Nanobody substitutions against A-type ATP synthase subunit F

The target was A-type ATP synthase subunit F from a Candidatus Bathyarchaeota archaeon.

Target sequence: MARIAVIADRDTAVYFRLAGIKDSYSVKDSQEAERKLIEISQNTEIAVIIIAERLAEEIQHVITKISEKRLYPLIISVPDKHGPIPRKIDPIAELIKRTVGVEIKVE

Starting nanobody, numbered sequentially: QVQLQESGGGLVQPGGSLRLSCAASGSISSINTMGWYRQPPGKQREWVATITRDGDTYYADSVKGRFAISRDNAKNTVYLQMNDLKPEDTAVYYCNANLNDDESWGQGTQVTVSS

Backbone model:
């Protein structure tokens, strides 16, 4: 029942969706990111939320507020499409696999 | 699956206040988030405020300091207190509830801020 979600700009969200993450949400700005983060952080089926780094920087106060109250979901930032992005998301995939036992498959 | 019914909209002068209510058909204590959205004339629906099951509140920048979301679990009702209203707050206001992947919306209530 552990699911992974992504909150990112459109191009990055599509990248993760093609990599097999079906809960990949495209947002146009930090306010939409904040709203989506709040919503899915309360979804008990989601164990990990991946947020594009530029969005995460703008809403760090929300990330901190959510993270202070509970261990899950784990909120992880990644570089967006405009900067370095891990090619196969190997470091993030390993973190997720070790934390929640879910392996990400790319097709 | 929960049914939501908004009330409390109306016509108000700039600087005035209104309190919107959103009554749910069942218990809201287990609902992950409830919130308010609005759709200004000719524009897309936009987020206004969210309250979580734990009672944490979040606001869009355009309404911070003027609007307050709250809930009463005993009455299964969420409120939006709107103060210092401005013409740009004119919109249809929708109540929203999320339980995991299930999203519910109310029918909307009109708020008009005009002198």
């Amino acid at each position: 029942m552990a699911r992974i979600a992504v909150i990112a700009d459109r191009d990055t969200a599509v990248y993760f969706r093609l990599a097999g993450i079906k809960d990949s949400y495209s947002v146009k700005d930090s306010q939409e990111a904040e709203r989506k983060l709040i919503e899915i952080s309360q979804n008990t089926e989601i164990a990990v939320i991946i947020i594009a780094e530029r969005l995460a920087e703008e809403i760090q106060h929300v990330i901190t507020k959510i993270s202070e109250k509970r261990l899950y979901p784990l909120i992880i930032s990644v570089p967006d499409k405009h900067g370095p992005i891990p090619r196969k998301i190997d470091p993030i995939a390993e973190l997720i696999k070790r934390t929640v036992g879910v392996e990400i498959k790319v097709e | 699956q929960v049914q939501l019914q908004e009330s409390g909209g109306g016509l108000v002068q700039p600087g005035g206040s209104l309190r919107l209510s959103c009554a749910a058909s069942g218990s809201i204590s287990s609902i992950n988030t409830m919130g308010w959205y609005r759709q200004p004339p000719g524009k897309q629906r936009e987020w206004v405020a969210t309250i979580t099951r734990d009672g944490d509140t979040y606001y869009a920048d355009s309404v911070k300091g003027r609007f307050a979301i709250s809930r009463d679990n005993a009455k299964n009702t969420v409120y939006l207190q709107m103060n210092d209203l401005k013409p740009e707050d004119t919109a249809v206001y929708y109540c929203n509830a999320n339980l995991n992947d299930d999203e519910s919306w109310g029918q909307g209530t009109q708020v008009t801020v005009s002198s």

All structures and binding outcomes described here were computed rather than measured.

The first variant combined N32D and D56G. In the starting binder, which was the initial reference, Asn32 in CDR1 lay against target Gln42 and hydrogen-bonded to its backbone, while Asp56 in CDR2 touched target Lys65 and formed a salt bridge with Lys69. Predicted affinity decreased sharply, and no reliable binding mode emerged. The missing salt bridge or the new charge beside Gln42 could have been responsible.

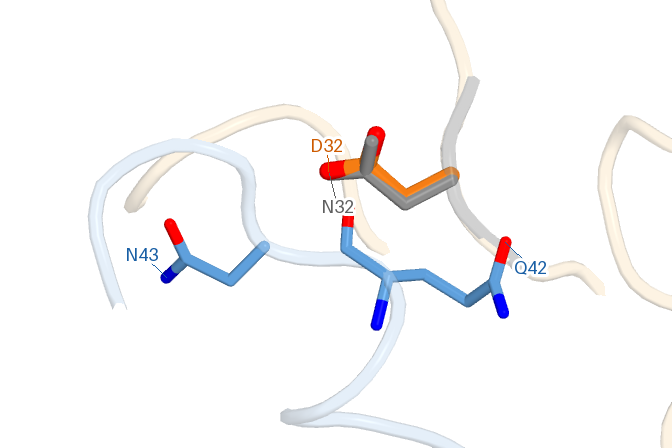
N32D near target Gln42 and Asn43, overlaid on the reference pose, with the old side chain gray, the new one orange and the target blue. These views use one predicted model apiece and draw its polar contacts as dashes; the text follows the consensus of the predictions, so the two can differ.

The next variant paired T52N in CDR2 with N98D in CDR3. Binder Thr52 had rested against target Gln42, and binder Asn98 against target Glu39. This was a far poorer predicted binder. Its contacts could not be assigned, but Asp98 may have been repelled by Glu39, and the longer Asn52 may have fitted badly.

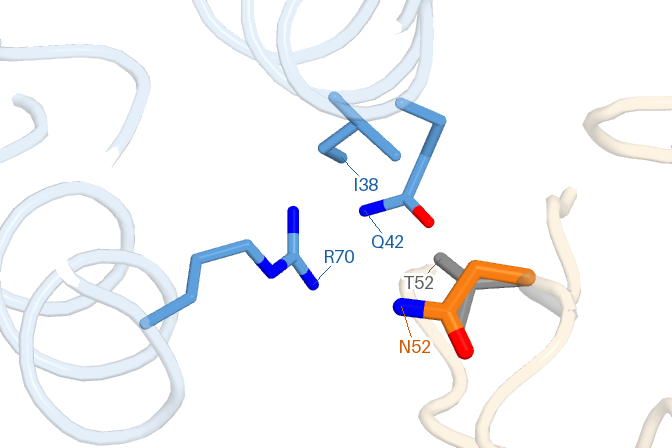
T52N overlaid on the reference pose, with target Ile38, Gln42 and Arg70.

Y58F and N98L were then made together. Binder Tyr58 had contacted target Ile38, Val62 and Lys65, while binder Asn98 met target Glu39. The variant came out ahead in the prediction and became the reference. Phe58 and Leu98 kept the same partners, and new hydrogen bonds joined binder Tyr37 to target Glu39 and binder Asn100 to target Asn43 and Thr44. Less polar side chains plausibly suited the aliphatic parts of these target helices, although neither substitution was tested alone.

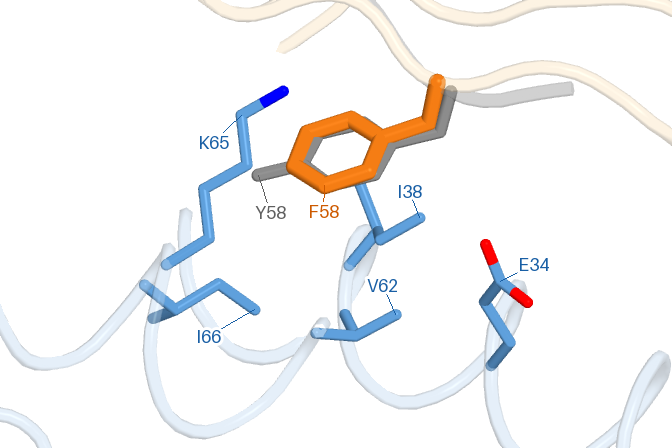
Y58F with target Ile38, Val62 and Lys65.

D101E lengthened a CDR3 aspartate that formed a salt bridge with target Arg3 and lay near the like-charged target Glu45. Predicted affinity decreased. Glu101 retained the salt bridge, remained near Glu45 and added a hydrogen bond to target Asn43, so the contacts did not explain the decline.

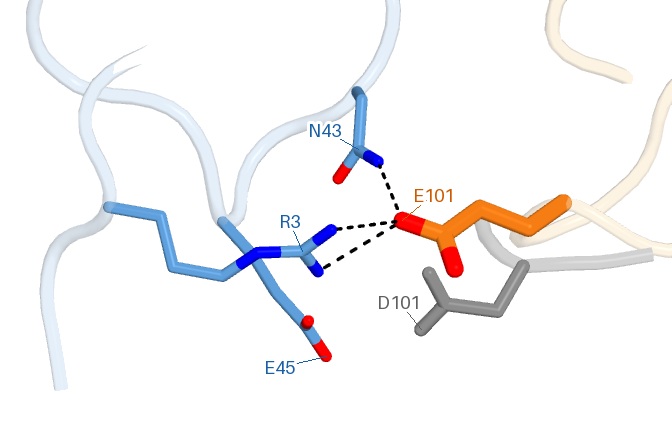
D101E with target Arg3, Asn43 and Glu45.

N32F with D56S replaced the binder residues that bonded to the backbone of target Gln42 and paired with target Lys69, respectively. The combination was predicted to diminish binding greatly, and the complex could not be modelled with confidence. Phenylalanine lacks a hydrogen-bonding side chain and serine lacks a charge, so either loss may have mattered.

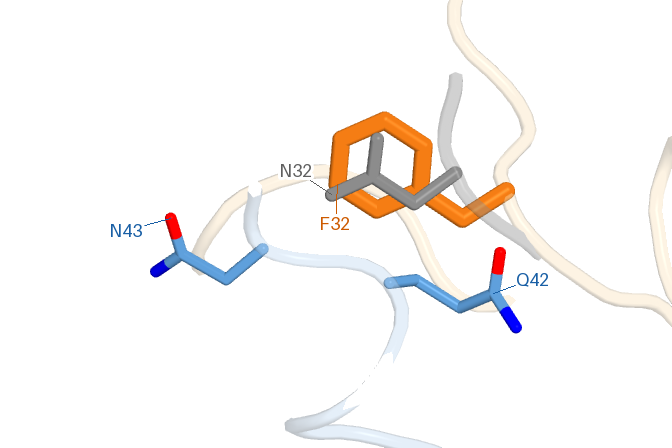
N32F beside target Gln42 and Asn43.

R53Y exchanged a CDR2 arginine that only grazed target Gln42. Predicted affinity was essentially unchanged, and the reference was retained. Tyr53 made no persistent target contact, while target Asn43 gained a hydrogen bond to binder Asp101 and lost one to the backbone of binder Asn100. Position 53 appeared to contribute little.

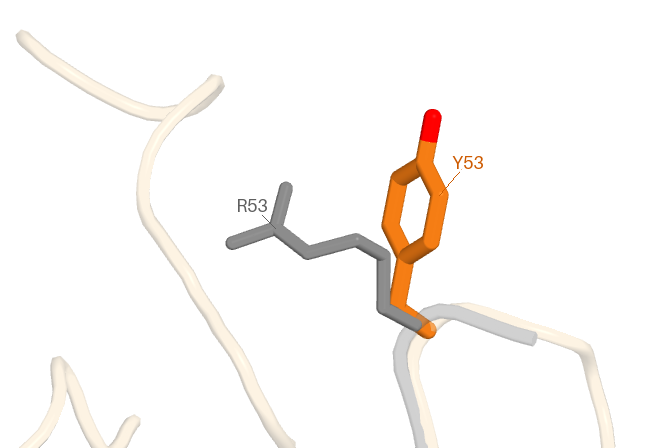
R53Y, with no target residue near enough to be drawn.

Another variant carried F58Y and D101T. Binder Phe58 had covered target Ile38, Val62 and Lys65, and binder Asp101 had paired with target Arg3 near Glu45. The variant finished about level in the prediction and was not carried forward. Tyr58 touched Ile38 and Lys65, Thr101 only brushed Glu45, and binder Asn100 also came against Glu45. Relief of charge repulsion may have offset the lost salt bridge, though the paired substitution left this uncertain.

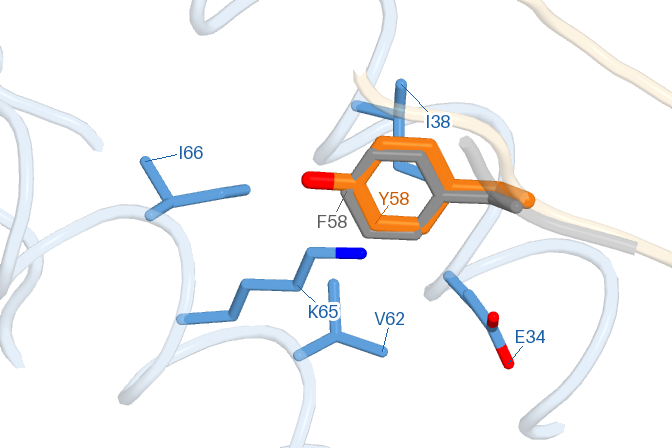
F58Y with target Ile38, Val62 and Lys65.

D101V placed valine at the binder position that paired with target Arg3. The variant came out behind in the prediction. Like threonine, Val101 lost the salt bridge and scarcely reached target Glu45. Its wholly nonpolar side chain may have suited these charged surroundings less well, although the glutamate result showed that polarity alone was insufficient.

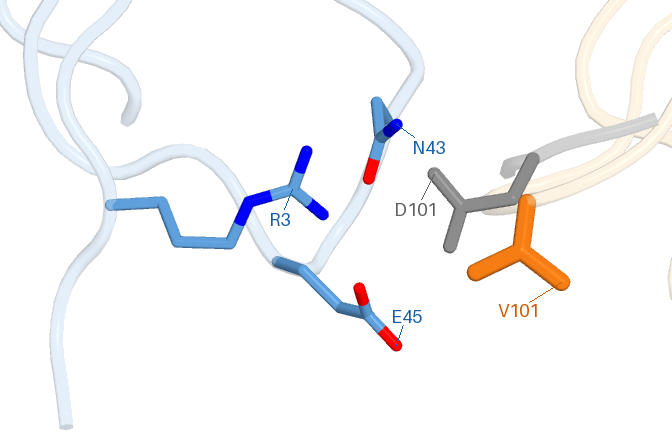
D101V with target Arg3, Asn43 and Glu45.

N100S shortened a CDR3 asparagine that lay against a target loop, hydrogen-bonding through its own backbone to Asn43 and also bonding to the backbone and side chain of Thr44. Predicted affinity decreased steeply, with no dependable pose. Serine was probably unable to reproduce the amide's reach and bonding to Thr44.

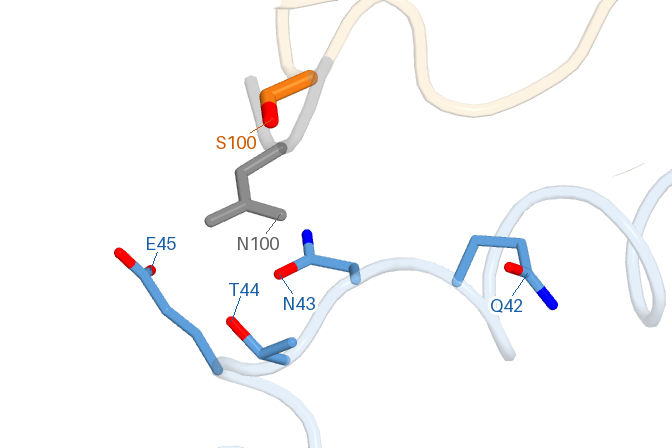
N100S with target Gln42, Asn43, Thr44 and Glu45.

T57P was combined with N100Y. The backbone of binder Thr57 in CDR2 had hydrogen-bonded to target Lys65, and binder Asn100 had engaged target Asn43 and Thr44. The result was a much poorer predicted binder whose placement was uncertain. Proline may have distorted the CDR2 backbone, or tyrosine may have failed to fit the target loop.

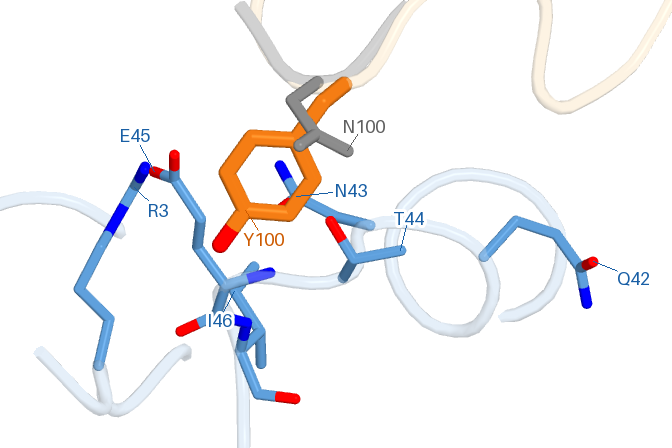
N100Y overlaid on the reference pose, with target Arg3 and Gln42 through Ile46.

D56E and F58D altered CDR2, where Asp56 had met target Lys65 and Lys69, and Phe58 had lain on target Ile38, Val62 and Lys65. The pair fell far behind in the prediction and gave no trustworthy complex. A carboxylate facing hydrophobic residues was a likely cause, while the effect of Glu56 could not be separated.

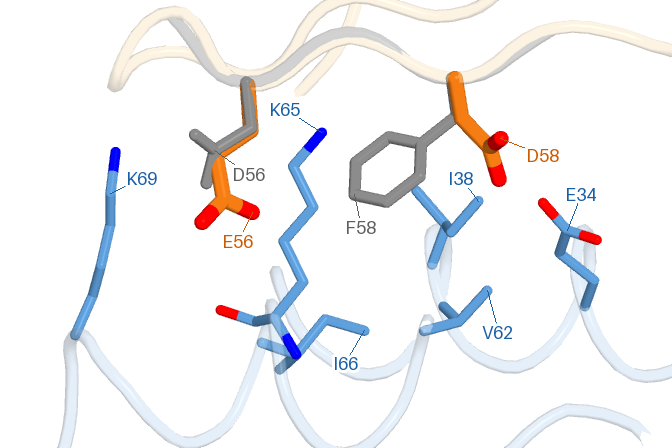
F58D and D56E overlaid on the reference pose, with target Ile38, Val62, Lys65 and Lys69.

Y59L replaced a CDR2 tyrosine in marginal contact with target Glu34. It was predicted to boost binding, and the variant became the reference. Leu59 had no lasting target contact, but target Asn43 traded its hydrogen bond to the backbone of binder Asn100 for one to binder Asp101. The same exchange had accompanied the neutral R53Y, so the contacts left the gain unexplained.

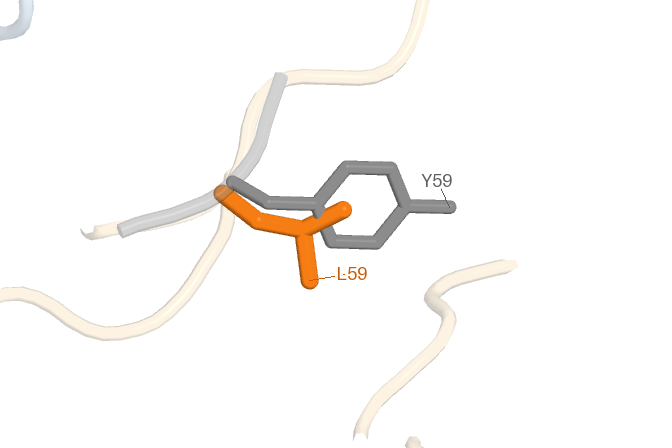
Y59L, with no target residue within drawing distance.

N100D converted the binder amide that contacted target Asn43 and Thr44 into a carboxylate. Predicted affinity decreased greatly. Asp100 kept the hydrogen bonds to Thr44 and made a backbone bond to Asn43, but brought a negative charge close to target Glu45. Binder Trp47 also lost contact with target Ile38, and binder Asp101 lost its bond to Asn43. Repulsion probably outweighed the preserved hydrogen bonds.

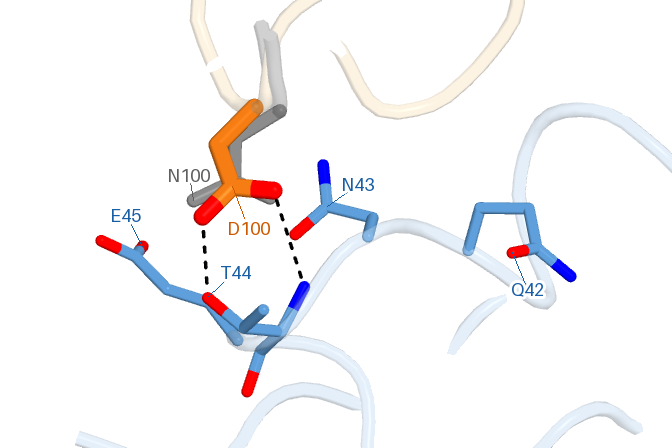
N100D with target Asn43, Thr44 and Glu45.

M34F in CDR1 and L99K in CDR3 changed residues that did not consistently touch the target. The variant was a better predicted binder and was adopted as the reference. Neither new side chain made stable target contacts. An indirect effect on loop conformation was possible, but it could not be assigned to either substitution.

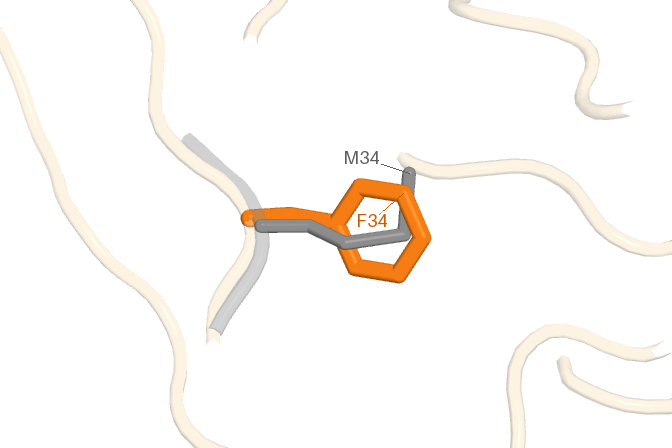
M34F, with no target residue close enough to appear.

N32H and N100L replaced the binder asparagines that hydrogen-bonded to the backbones of target Gln42 and Thr44, respectively. Together they were predicted to diminish binding severely, and no convincing pose was found. Leucine's inability to form side-chain hydrogen bonds may have been enough, leaving the effect of His32 unknown.

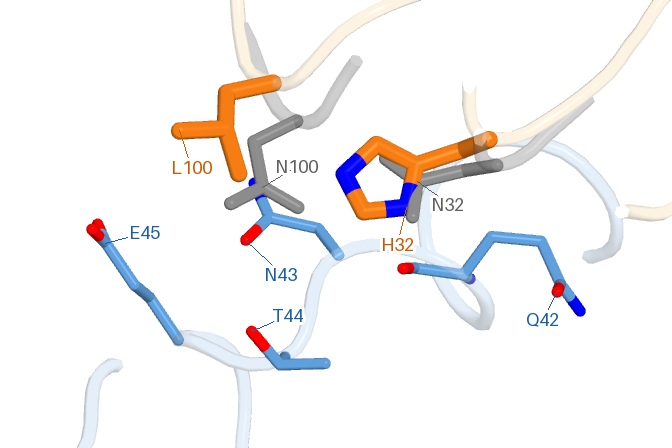
N100L and N32H with target Gln42, Asn43, Thr44 and Glu45.

T52F put an aromatic ring in place of the CDR2 threonine that rested on target Gln42. The variant came out far behind in the prediction, without a well-defined complex. As with the variant containing Asn52, the result suggested little room for a larger side chain.

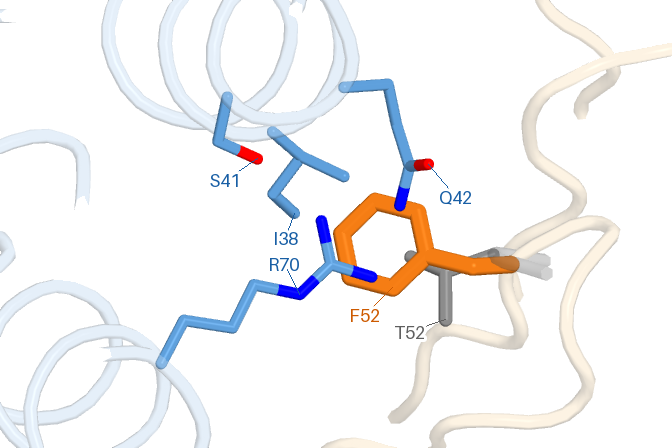
T52F with target Ile38, Ser41, Gln42 and Arg70.

F58D was tested alone, replacing the binder ring that touched target Ile38 and Lys65 in the reference. Predicted affinity decreased sharply, and the binder could not be placed reliably. Aspartate probably sacrificed nonpolar packing that the nearby lysine's charge could not make up for.

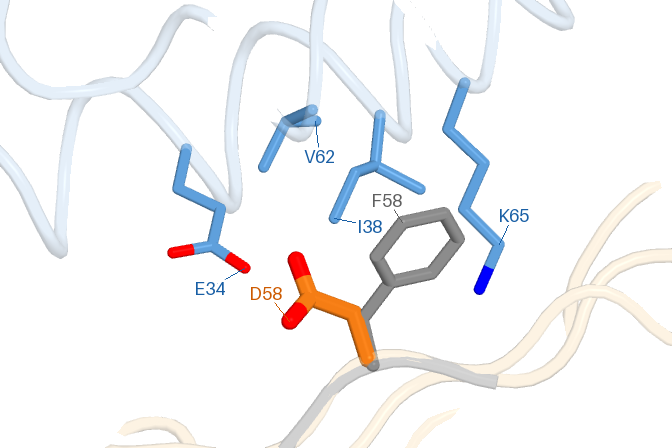
F58D overlaid on the reference pose, with target Glu34, Ile38, Val62 and Lys65.

The best design carried M34F, Y58F, Y59L, N98L and L99K. It was a far better predicted binder than the starting nanobody, and its interface was modelled with confidence.

Final sequence: QVQLQESGGGLVQPGGSLRLSCAASGSISSINTFGWYRQPPGKQREWVATITRDGDTFLADSVKGRFAISRDNAKNTVYLQMNDLKPEDTAVYYCNALKNDDESWGQGTQVTVSS

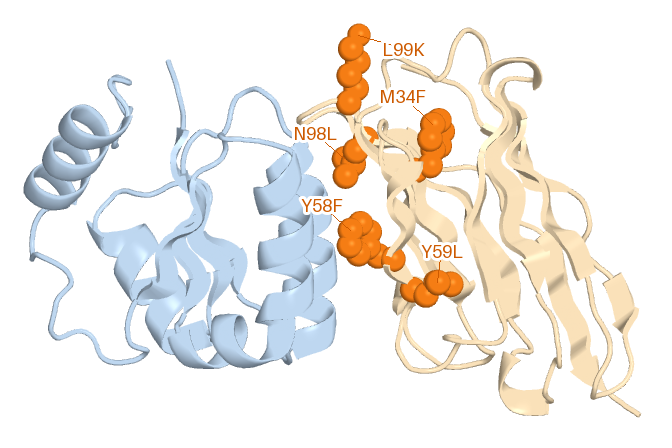
The final complex, with the target pale blue, the binder pale orange and side chains that differ from the start as orange spheres.

Overall, the predictions favored a neutral amide at binder position 100 against target Asn43 and Thr44, an aromatic ring at 58 against target Ile38 and Lys65, and a compact threonine at 52 against target Gln42. Aspartate at 101, paired with target Arg3, was preferred to glutamate or valine, although threonine was tolerated alongside Tyr58. Support for binder Asn32 at target Gln42, Asp56 at target Lys69 and Leu98 at target Glu39 came only from paired substitutions. Binder framework residues Tyr37 and Trp47 lay along the target helix bearing Arg35 but were never varied.

The predictions disfavored negative charge at binder positions 58 and 100, and possibly 98, as well as bulk at 52 and every tested replacement of Asn100. They favored keeping the polar anchors and the aromatic contact intact, with further gains coming from Leu59 and from Phe34 with Lys99, outside the direct interface.